Tuning an antibody against a heavy-metal-associated domain

The target is a heavy-metal-associated domain-containing protein from Actinomycetes.

Target sequence: MTTTSVTVQGMTCGHCVASVTEELSEIAGVRAVDVVLETGAVTITSDAPLDPADVESAVTEAGYALA

Starting antibody Fv, numbered sequentially along its heavy (H:) and light (L:) chains: VH: QVQLVQSGAEVKKPGSSVKVSCKASGGTFNKNLYSWVRQAPGQGLEWMGWILPIFGEANYAQKFQGRVIITADESSNTAYMELNSLKSEDTAVYYCAKGMDNEKHPNVIPLKQPYGIWGQGTMVTVSS VL: DIVLTQTPLSLPVSLGDQASISCRSSQSLLSSNGQSRLHWYLQKPGQSPKLLIYKASNRASGVPDRFSGSGSGTDFTLKISRVEAEDLGVYFCSQINHGAIATFGAGTKLELK

Predicted complex (target, then binder):
């Protein structure tokens, strides 16, 4: 189990959080995604270390950007 | 197994309003996004909007902005679509639908998933 | 908005024929995980649409293996290897964007000659 922490800019609503959560959860090996809306902090629990490019792409696919 | 059961057919006059219900059975009602799609006779499918009950959020297609109101009642597991200022071109079958569940991540709300479950449709006829 | 263009709009067939339906997207539907978010529905006469193929090539539960989807990015194809009477109806391609906004192709009516 590995933990990856990132900050996501531009999430202002529940739909925003749900969208980022859905996209990150589609990355292979992801077990859980925890989002703090107020700060944009995202904690990803996965089987193995994630490729940072995959995390960035998933956040972009959700319509947001990494800080 | 989730099912979506819609209210019965309606005949309406121009300028009036219609409110179609979509009752969900099975699953967790408030942790789904419910979409409304209509189909005019002999025509294709047209997305109207969605409701995300857990957050009380709705989004509407620009074409319907100001005329459509989509709501949800968690106590009855029912979503509603109200279309105001009806015109003859609003004659259509109105469907509610929800995305496929995420079996790997059951707590993740399916927002961008294809519509795996559809209601039976509600015919709304607008005629003078 | 993402526009989906289906061809043909009408496809007359005989039972047992192979059928092929095309869908073209105005923007790439390829996601970062390598899947294309293009879906196919069948609407039989008098019925609600039913999901056939999701993410370009995955058959939905209960869909016979004579249905196959292919393509990536902007160009997609639905094939039926041997058309049966129960396959008649209107086929729609569809996508759902990051705002959960769906768009649909105009539909392809599969009908007997």
């Amino acid at each position: 189990m590995t933990t990856t922490s990132v900050t996501v800019q531009g999430m202002t609503c529940g739909h925003c959080v749900a969208s980022v959560t859905e996209e990150l959860s589609e990355i292979a090996g992801v077990r859980a995604v925890d989002v703090v809306l107020e700060t944009g902090a995202v904690t990803i629990t996965s089987d193995a270390p994630l490729d940072p490019a995959d995390v960035e792409s998933a956040v972009t696919e959700a319509g947001y950007a990494l800080a | 197994q989730v099912q979506l059961v819609q209210s019965g057919a309606e005949v309406k006059k121009p300028g009036s309003s219609v409110k179609v219900s979509c009752k969900a059975s099975g699953g967790t009602f408030n942790k789904n996004l419910y979409s409304w799609v209509r189909q005019a006779p002999g025509q294709g499918l047209e997305w109207m909007g969605w409701i995300l009950p857990i957050f009380g959020e709705a989004n509407y297609a620009q074409k319907f902005q100001g005329r459509v109101i989509i709501t949800a009642d968690e106590s009855s597991n029912t979503a509603y679509m109200e279309l105001n200022s009806l015109k003859s071109e609003d004659t259509a079958v109105y469907y509610c639908a929800k995305g496929m569940d995420n079996e790997k991540h059951p707590n993740v709300i399916p927002l961008k998933q294809p519509y795996g479950i559809w209601g039976q449709g509600t015919m709304v006829t607008v005629s003078s | 908005d993402i526009v989906l263009t289906q061809t043909p709009l009408s496809l007359p067939v005989s039972l047992g024929d192979q059928a092929s339906i095309s869908c073209r997207s105005s923007q790439s539907l390829l996601s970062s995980n390598g899947q294309s978010r293009l879906h196919w529905y069948l609407q039989k006469p008098g019925q609600s649409p039913k999901l056939l193929i999701y993410k370009a090539s995955n058959r939905a539960s209960g869909v016979p293996d004579r249905f196959s989807g292919s393509g990536s990015g902007t160009d997609f194809t639905l094939k039926i290897s041997r058309v049966e009477a129960e396959d008649l109806g209107v086929y729609f391609c569809s996508q759902i964007n990051h705002g959960a906004i769906a768009t649909f192709g105009a539909g392809t009516k599969l009908e007997l000659k």

All structures and binding outcomes here are computed predictions, not laboratory measurements.

1. H:Leu111, in CDR-H3, rests against the target's Ala18 and Ser19 and hydrogen bonds to Glu22 through its backbone. Do you think H:Leu111 to Phe pushes predicted affinity up or down? Up, and this becomes the working design. The ring keeps those contacts and also reaches the target's His15, while H:Val108 picks up Thr21. The larger side chain probably covers more of this helix.

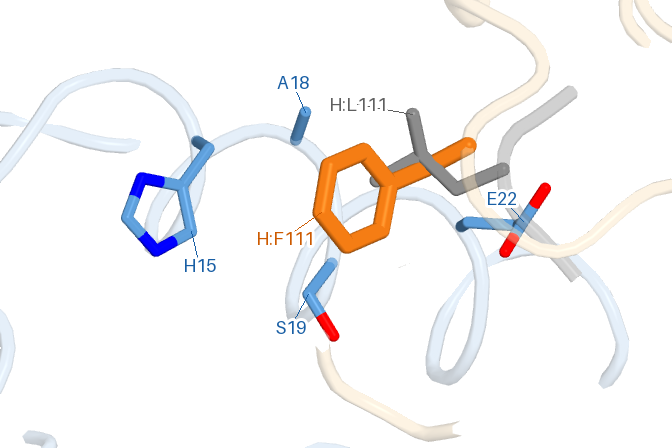
H:Leu111 to Phe beside the target's His15, Ala18, Ser19 and Glu22, with the old side chain gray, the new one orange and target residues blue. Here and below, any dashes link polar atoms that lie close in one sampled model; a bond that most other predictions lack is treated as absent in the text.

2. H:Phe55, in CDR-H2, lies against the target's Gly14. Does H:Phe55 to Ser leave predicted binding increased, decreased or unchanged? Essentially unchanged, so Phe stays. Serine still meets Gly14, although H:Glu57 no longer leans on that residue. Glycine offers little surface to cover, which may be why the ring is dispensable.

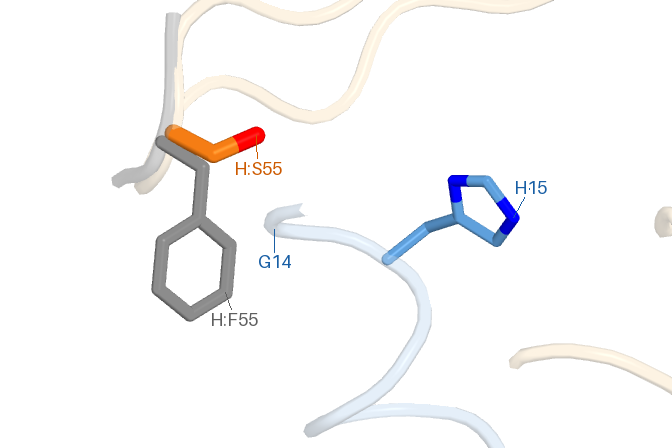
H:Phe55 to Ser, with the target's Gly14 and His15.

3. L:Ser31, in CDR-L1, touches the target's Glu61. Would you keep L:Ser31 to Asp or drop it? Either way, since predicted binding hardly shifts; the working design holds on to Ser. Aspartate touches Glu61 too, and H:Gln113 loses its hydrogen bond to the target's Glu26. Adjacent acids might be expected to repel, and the contacts don't explain why no penalty appears.

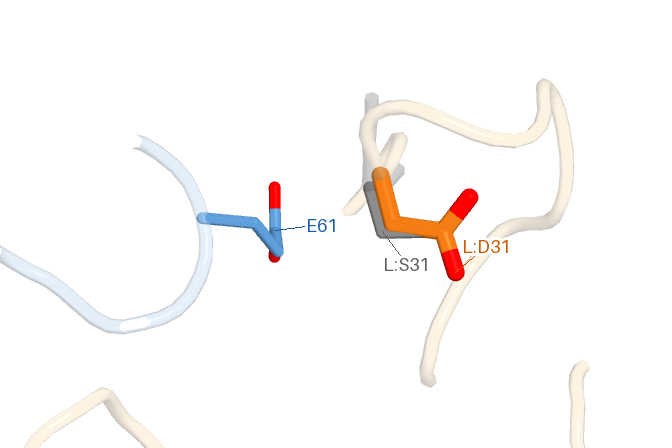
L:Ser31 to Asp, with the target's Glu61.

4. Next door, L:Ser32 sits against the target's Ser57 and hydrogen bonds to its backbone, while its own backbone bonds to Glu61. Is the L:Ser32 to Ile variant predicted to bind more strongly? No, it looks comparable and is not adopted. Isoleucine gives up the Ser57 hydrogen bond, keeps the one to Glu61, and rests on Ser57 and Thr60. Added nonpolar contact plausibly offsets the lost bond.

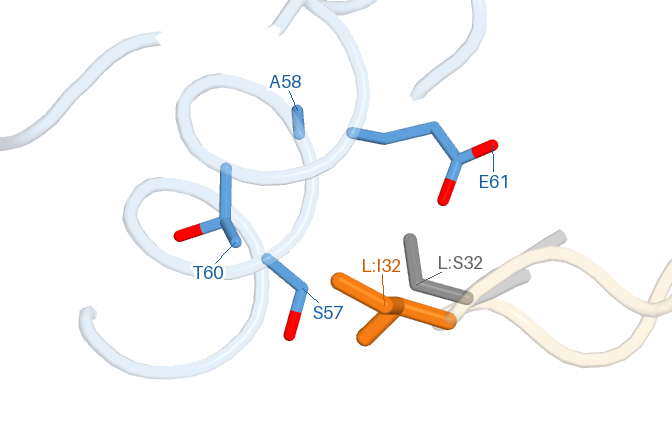
L:Ser32 to Ile, with the target's Ser57, Ala58, Thr60 and Glu61.

5. H:Lys112, in CDR-H3, forms a salt bridge with the target's Glu23 and hydrogen bonds to Glu61's backbone, while its own backbone bonds to Glu22. Is the binder improved by H:Lys112 to Arg? The prediction says so, and Arg joins the working design. Both hydrogen bonds survive, and the salt bridge moves to Glu61. L:Arg37 also comes against Glu61, losing a bridge to the target's Glu26. Arginine's broad charged tip likely suits this cluster of acids better.

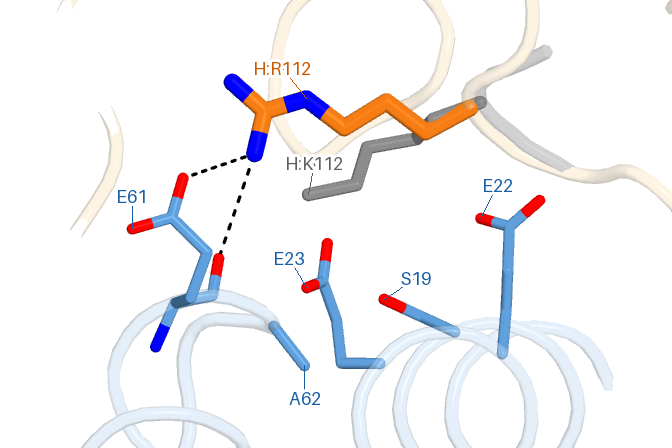
H:Lys112 to Arg, with the target's Glu22, Glu23 and Glu61.

6. L:Ser32 now has hydrogen bonds to the target's Ser57 backbone and to Glu61. With L:Ser32 to Tyr, does the binder become less sticky? No, it is predicted to be about equally sticky, and Ser remains. Tyrosine lies across the target's Ser57, Ala58 and Glu61 without those bonds, and H:Phe111 slips off Ala18. Again, surface contact seems to substitute for polar contact.

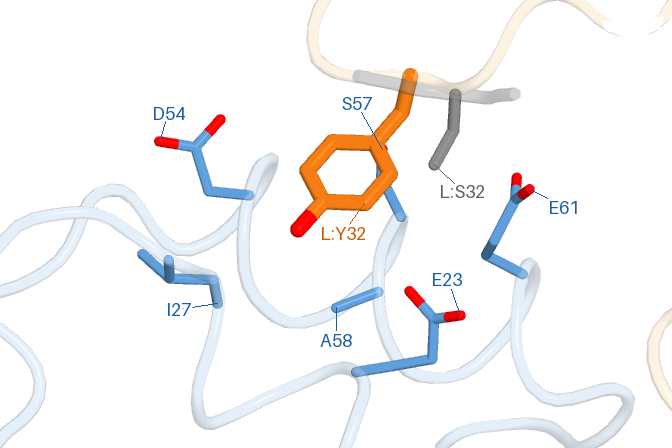
L:Ser32 to Tyr, with the target's Ser57, Ala58 and Glu61.

7. L:Ser32, still bonded to the target's Ser57 and Glu61, is mutated again, this time with H:Arg112 in place. Would you expect L:Ser32 to Ile to move predicted affinity up or down? Neither, it seems, and the working design stands. As before, isoleucine touches Ser57 and Thr60 and retains the backbone bond to Glu61. The position appears to accept very different side chains without rewarding them.

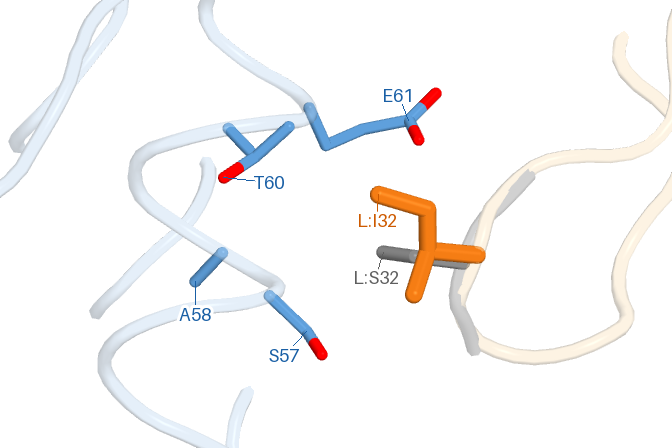
L:Ser32 to Ile, with the target's Ser57, Thr60 and Glu61.

8. H:Ile109, in CDR-H3, only grazes the target's Glu22, while L:Lys55, in CDR-L2, forms a salt bridge with Glu26. Taken together, do H:Ile109 to Lys and L:Lys55 to Asn increase predicted binding, decrease it or leave it unchanged? They decrease it sharply, and both are discarded. The complex can no longer be modelled reliably, so there are no new contacts to read. Lysine might unsettle CDR-H3, or removing a positive charge near Glu26 might hurt; the pair cannot tell us which.

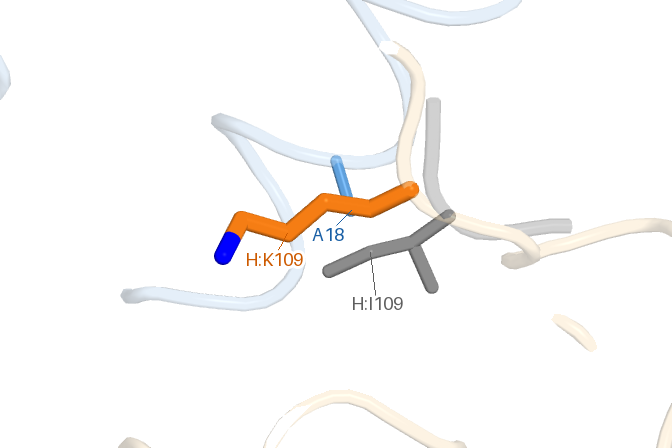
H:Ile109 to Lys, with the target's Ala18.

9. H:Phe55 covers the target's Gly14, and H:Arg112 holds Glu61 and, through its backbone, Glu22. Would you keep or drop a variant combining H:Phe55 to Leu with H:Arg112 to Lys? Drop it; predicted binding suffers badly. Leucine still meets Gly14, while lysine bridges to the target's Glu23 and lets go of Glu61. L:Ser32 and L:Arg37 lose contacts with Glu61 as well. Undoing round 5 probably contributes, but this round alone cannot divide the blame.

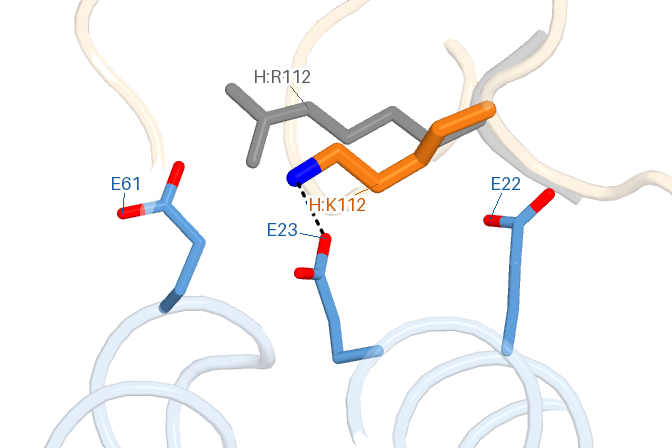
H:Arg112 to Lys, with the target's Glu22, Glu23 and Glu61.

10. H:Phe55, against the target's Gly14, now changes alone. Is the H:Phe55 to Leu variant predicted to bind more strongly? No, more weakly, so Phe stays. Leucine reaches Gly14, but H:Glu57 loses its contact there, including the hydrogen bond to Gly14's backbone. Since serine is tolerated, the missing ring cannot be the whole story; leucine's branched shape may disturb its neighbour. The loss is smaller than in round 9, suggesting that Lys112 in the heavy chain adds to the damage there.

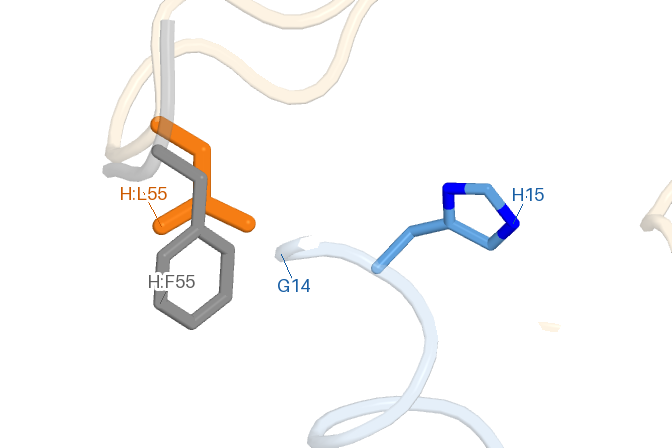
H:Phe55 to Leu, with the target's Gly14 and His15.

11. H:Phe55 still sits on the target's Gly14. Does H:Phe55 to Tyr improve the binder? Apparently not; the prediction is much the same, and the mutation is set aside. Tyrosine makes the same contact and nothing else changes, so its hydroxyl seems to find no useful partner.

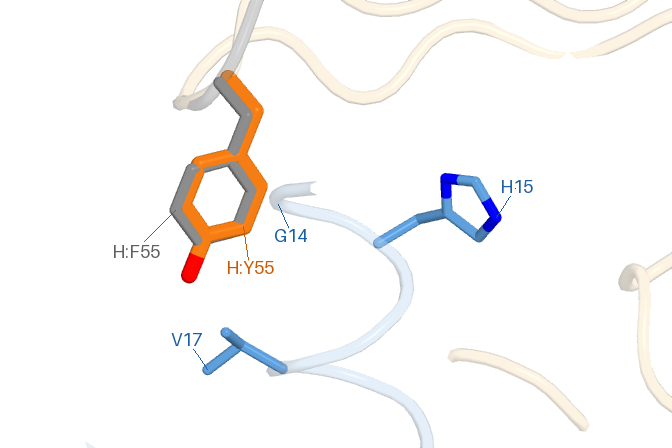
H:Phe55 to Tyr, with the target's Gly14, His15 and Val17.

12. H:Leu52, also in CDR-H2, presses against the target's His15. With H:Leu52 to Glu, does the binder become less sticky? Yes, it is predicted to be less sticky, and Leu is retained. Glutamate hydrogen bonds to His15's backbone but gives up the close packing, and H:Glu57 stops leaning on the target's Gly14. The new bond probably cannot repay the loss of leucine's fit and the cost of pulling a charge out of water.

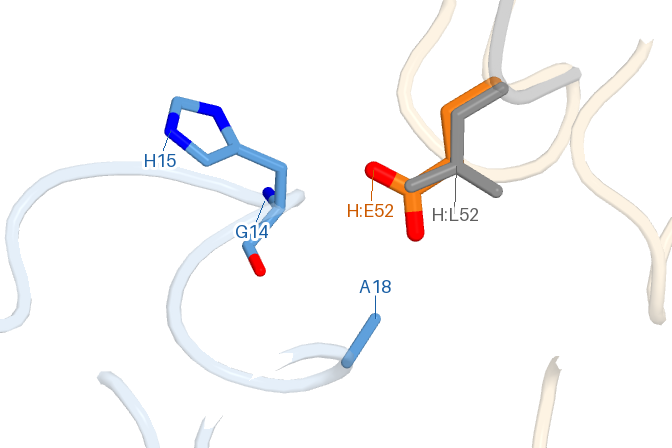
H:Leu52 to Glu, with the target's Gly14, His15 and Ala18.

13. H:Phe55 touches the target's Gly14, and L:Ser31 touches Glu61. Which way do you think H:Phe55 to Asn plus L:Ser31 to Arg pushes predicted affinity? Neither way, it seems, and neither is carried forward. Arginine forms salt bridges with the target's Glu23 and Glu26, but asparagine only skims Gly14 and His15, and L:Ser32 loses hydrogen bonds to Ser57 and Glu61. Gains and losses may cancel, or both mutations may matter little.

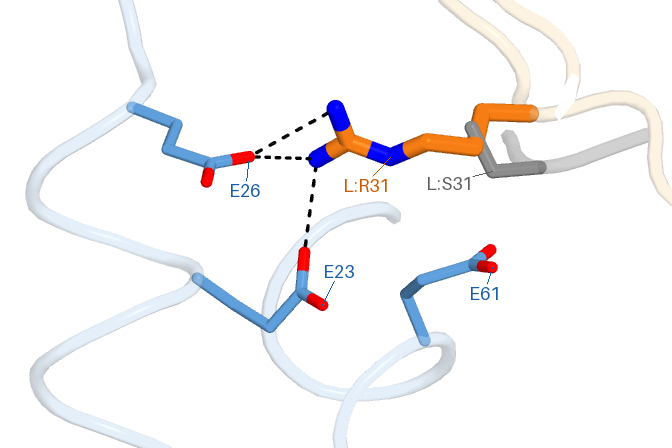
L:Ser31 to Arg, with the target's Glu23, Glu26 and Glu61.

14. H:Phe111 spans the target's His15, Ala18 and Ser19, while L:Gly99, in CDR-L3, has no consistent contact with the target. With H:Phe111 to Met and L:Gly99 to Glu, is predicted binding increased, decreased or unchanged? Increased, and both enter the working design. Methionine keeps His15, Ala18 and the backbone bond to Glu22 but leaves Ser19. L:Glu99 makes no lasting contact either, and H:Arg112 switches its salt bridge from the target's Glu61 to Glu23. Flexible methionine might fit the helix better, or replacing glycine might steady CDR-L3; neither can be credited alone.

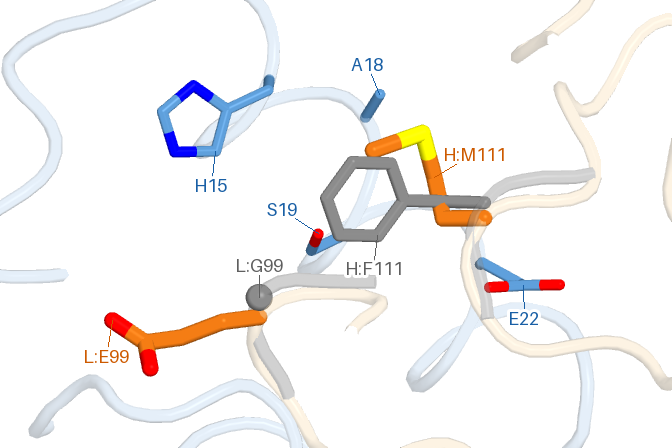
H:Phe111 to Met and L:Gly99 to Glu, with the target's His15, Ala18, Ser19 and Glu22.

15. H:Leu52 sits against the target's His15, and L:His98, in CDR-L3, against Gly63. Would you keep H:Leu52 to Phe with L:His98 to Pro, or drop them? Drop them; predicted binding suffers. Phenylalanine touches His15 and adds Ala18, but proline merely brushes Gly63 and nearby target residues, and H:Val108 loses Thr21. The ring could crowd the helix, or proline could reshape its loop, and either may be responsible.

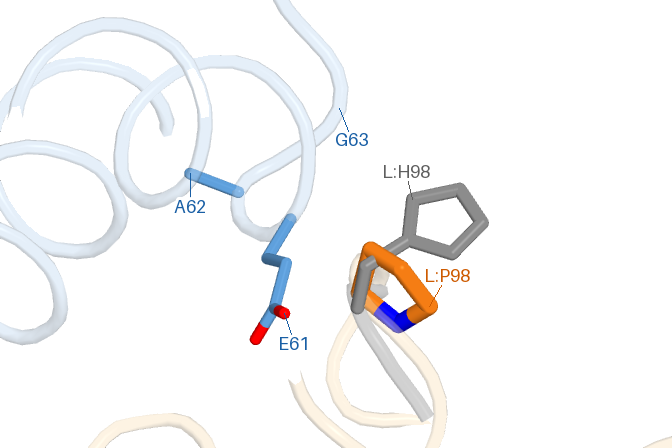
L:His98 to Pro, with the target's Glu61, Ala62 and Gly63.

16. H:Ala58, in CDR-H2, makes no regular contact with the target. Is the H:Ala58 to Ser variant predicted to bind more strongly? No, it appears comparable, and Ala stays. Serine does not engage the target either, so such a small change probably goes unnoticed at the interface.

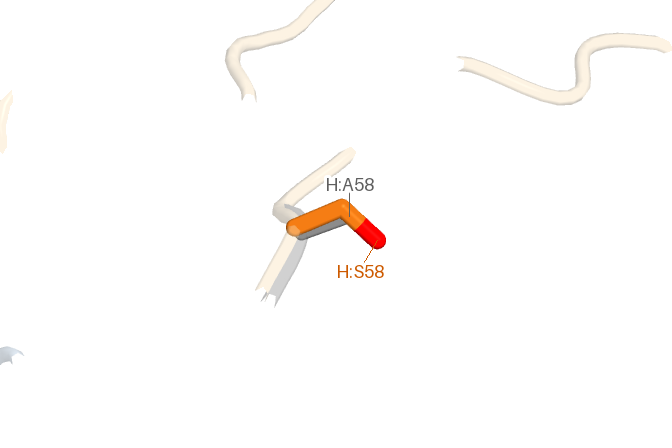
H:Ala58 to Ser, with no target residue near enough to draw.

17. H:Leu52 leans on the target's His15, while H:Ile109 lightly brushes Ala18 and Glu22. Is the binder improved by H:Leu52 to Ile together with H:Ile109 to Val? It appears not; predicted binding worsens and both are left out. Each new residue touches what the old one did, and H:Phe55 even gains contact with His15. The contacts don't explain the loss, though subtle changes in shape at either site could.

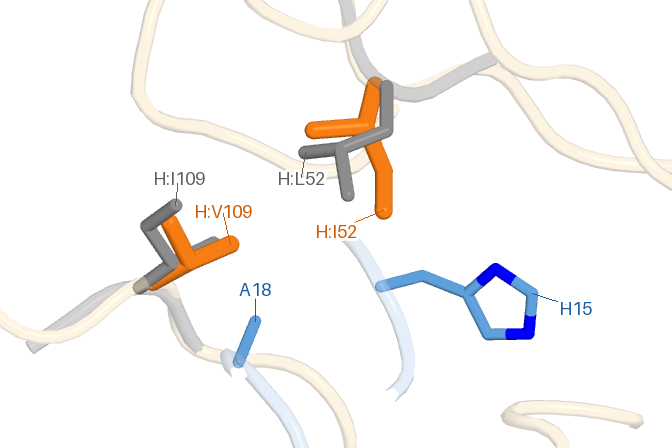
H:Leu52 to Ile and H:Ile109 to Val, with the target's His15 and Ala18.

18. L:Lys55 forms a salt bridge with the target's Glu26. With L:Lys55 to Arg, does the binder become less sticky? No, it is modelled as about equally sticky, and Lys remains. Arginine makes no stable contact with the target, while L:His98 picks up Ala62. This particular bridge therefore seems dispensable, at least when the positive charge is preserved.

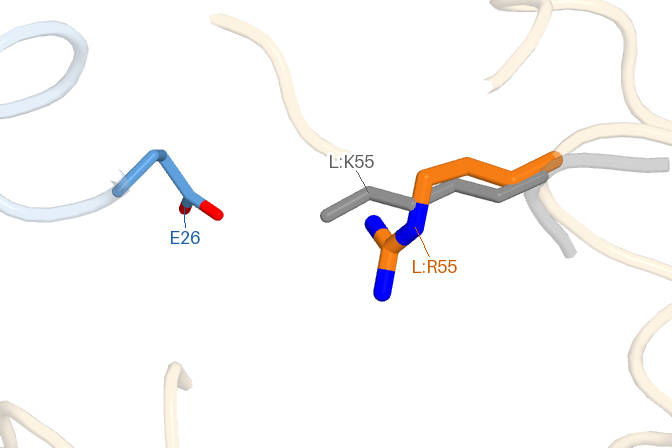
L:Lys55 to Arg, with the target's Glu26.

The best design overall is the one from round 14, carrying H:Leu111 to Met, H:Lys112 to Arg and L:Gly99 to Glu. It is predicted to bind far better than the starting antibody, with a confidently modelled interface.

Final sequence: VH: QVQLVQSGAEVKKPGSSVKVSCKASGGTFNKNLYSWVRQAPGQGLEWMGWILPIFGEANYAQKFQGRVIITADESSNTAYMELNSLKSEDTAVYYCAKGMDNEKHPNVIPMRQPYGIWGQGTMVTVSS VL: DIVLTQTPLSLPVSLGDQASISCRSSQSLLSSNGQSRLHWYLQKPGQSPKLLIYKASNRASGVPDRFSGSGSGTDFTLKISRVEAEDLGVYFCSQINHEAIATFGAGTKLELK

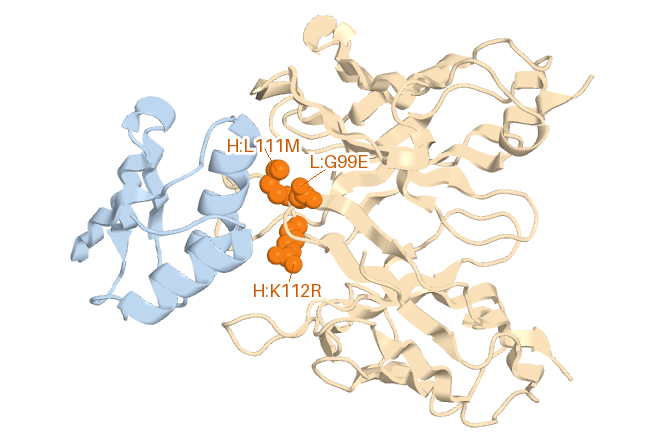
The whole final complex, with the target pale blue, the binder pale orange and side chains that differ from the start as orange spheres.

So what does this target want? The predictions favor nonpolar cover for its His15 and Ala18. H:Trp50 and H:Leu52 supply this at His15, and at H:111 Phe does better than Leu, with Met better still when accompanied by L:Glu99. H:Glu57 adds hydrogen bonds to the backbone of the target's Gly14 and His15.

The target's acidic patch of Glu22, Glu23, Glu26 and Glu61 calls for hydrogen bond donors and positive charge. Arg is favored over Lys at H:112, supported by H:Gln113, L:Arg37 and a basic residue at L:55. The backbones of H:111 and H:112 hold Glu22, H:Val108 covers Thr21 and Glu22, and H:His105 bonds to the backbone of Ser25 and Val30, though several of these supporting residues are never varied.

The predictions argue against Glu at H:52 and Leu at H:55. Every variant that replaces H:Leu52 or H:Ile109 fares worse, as do the ones with L:Asn55 or L:Pro98, although most of that evidence comes from paired mutations. L:31, L:32 and H:58 tolerate the changes tried, and H:55 accepts Ser or Tyr, but none of these brings a predicted gain.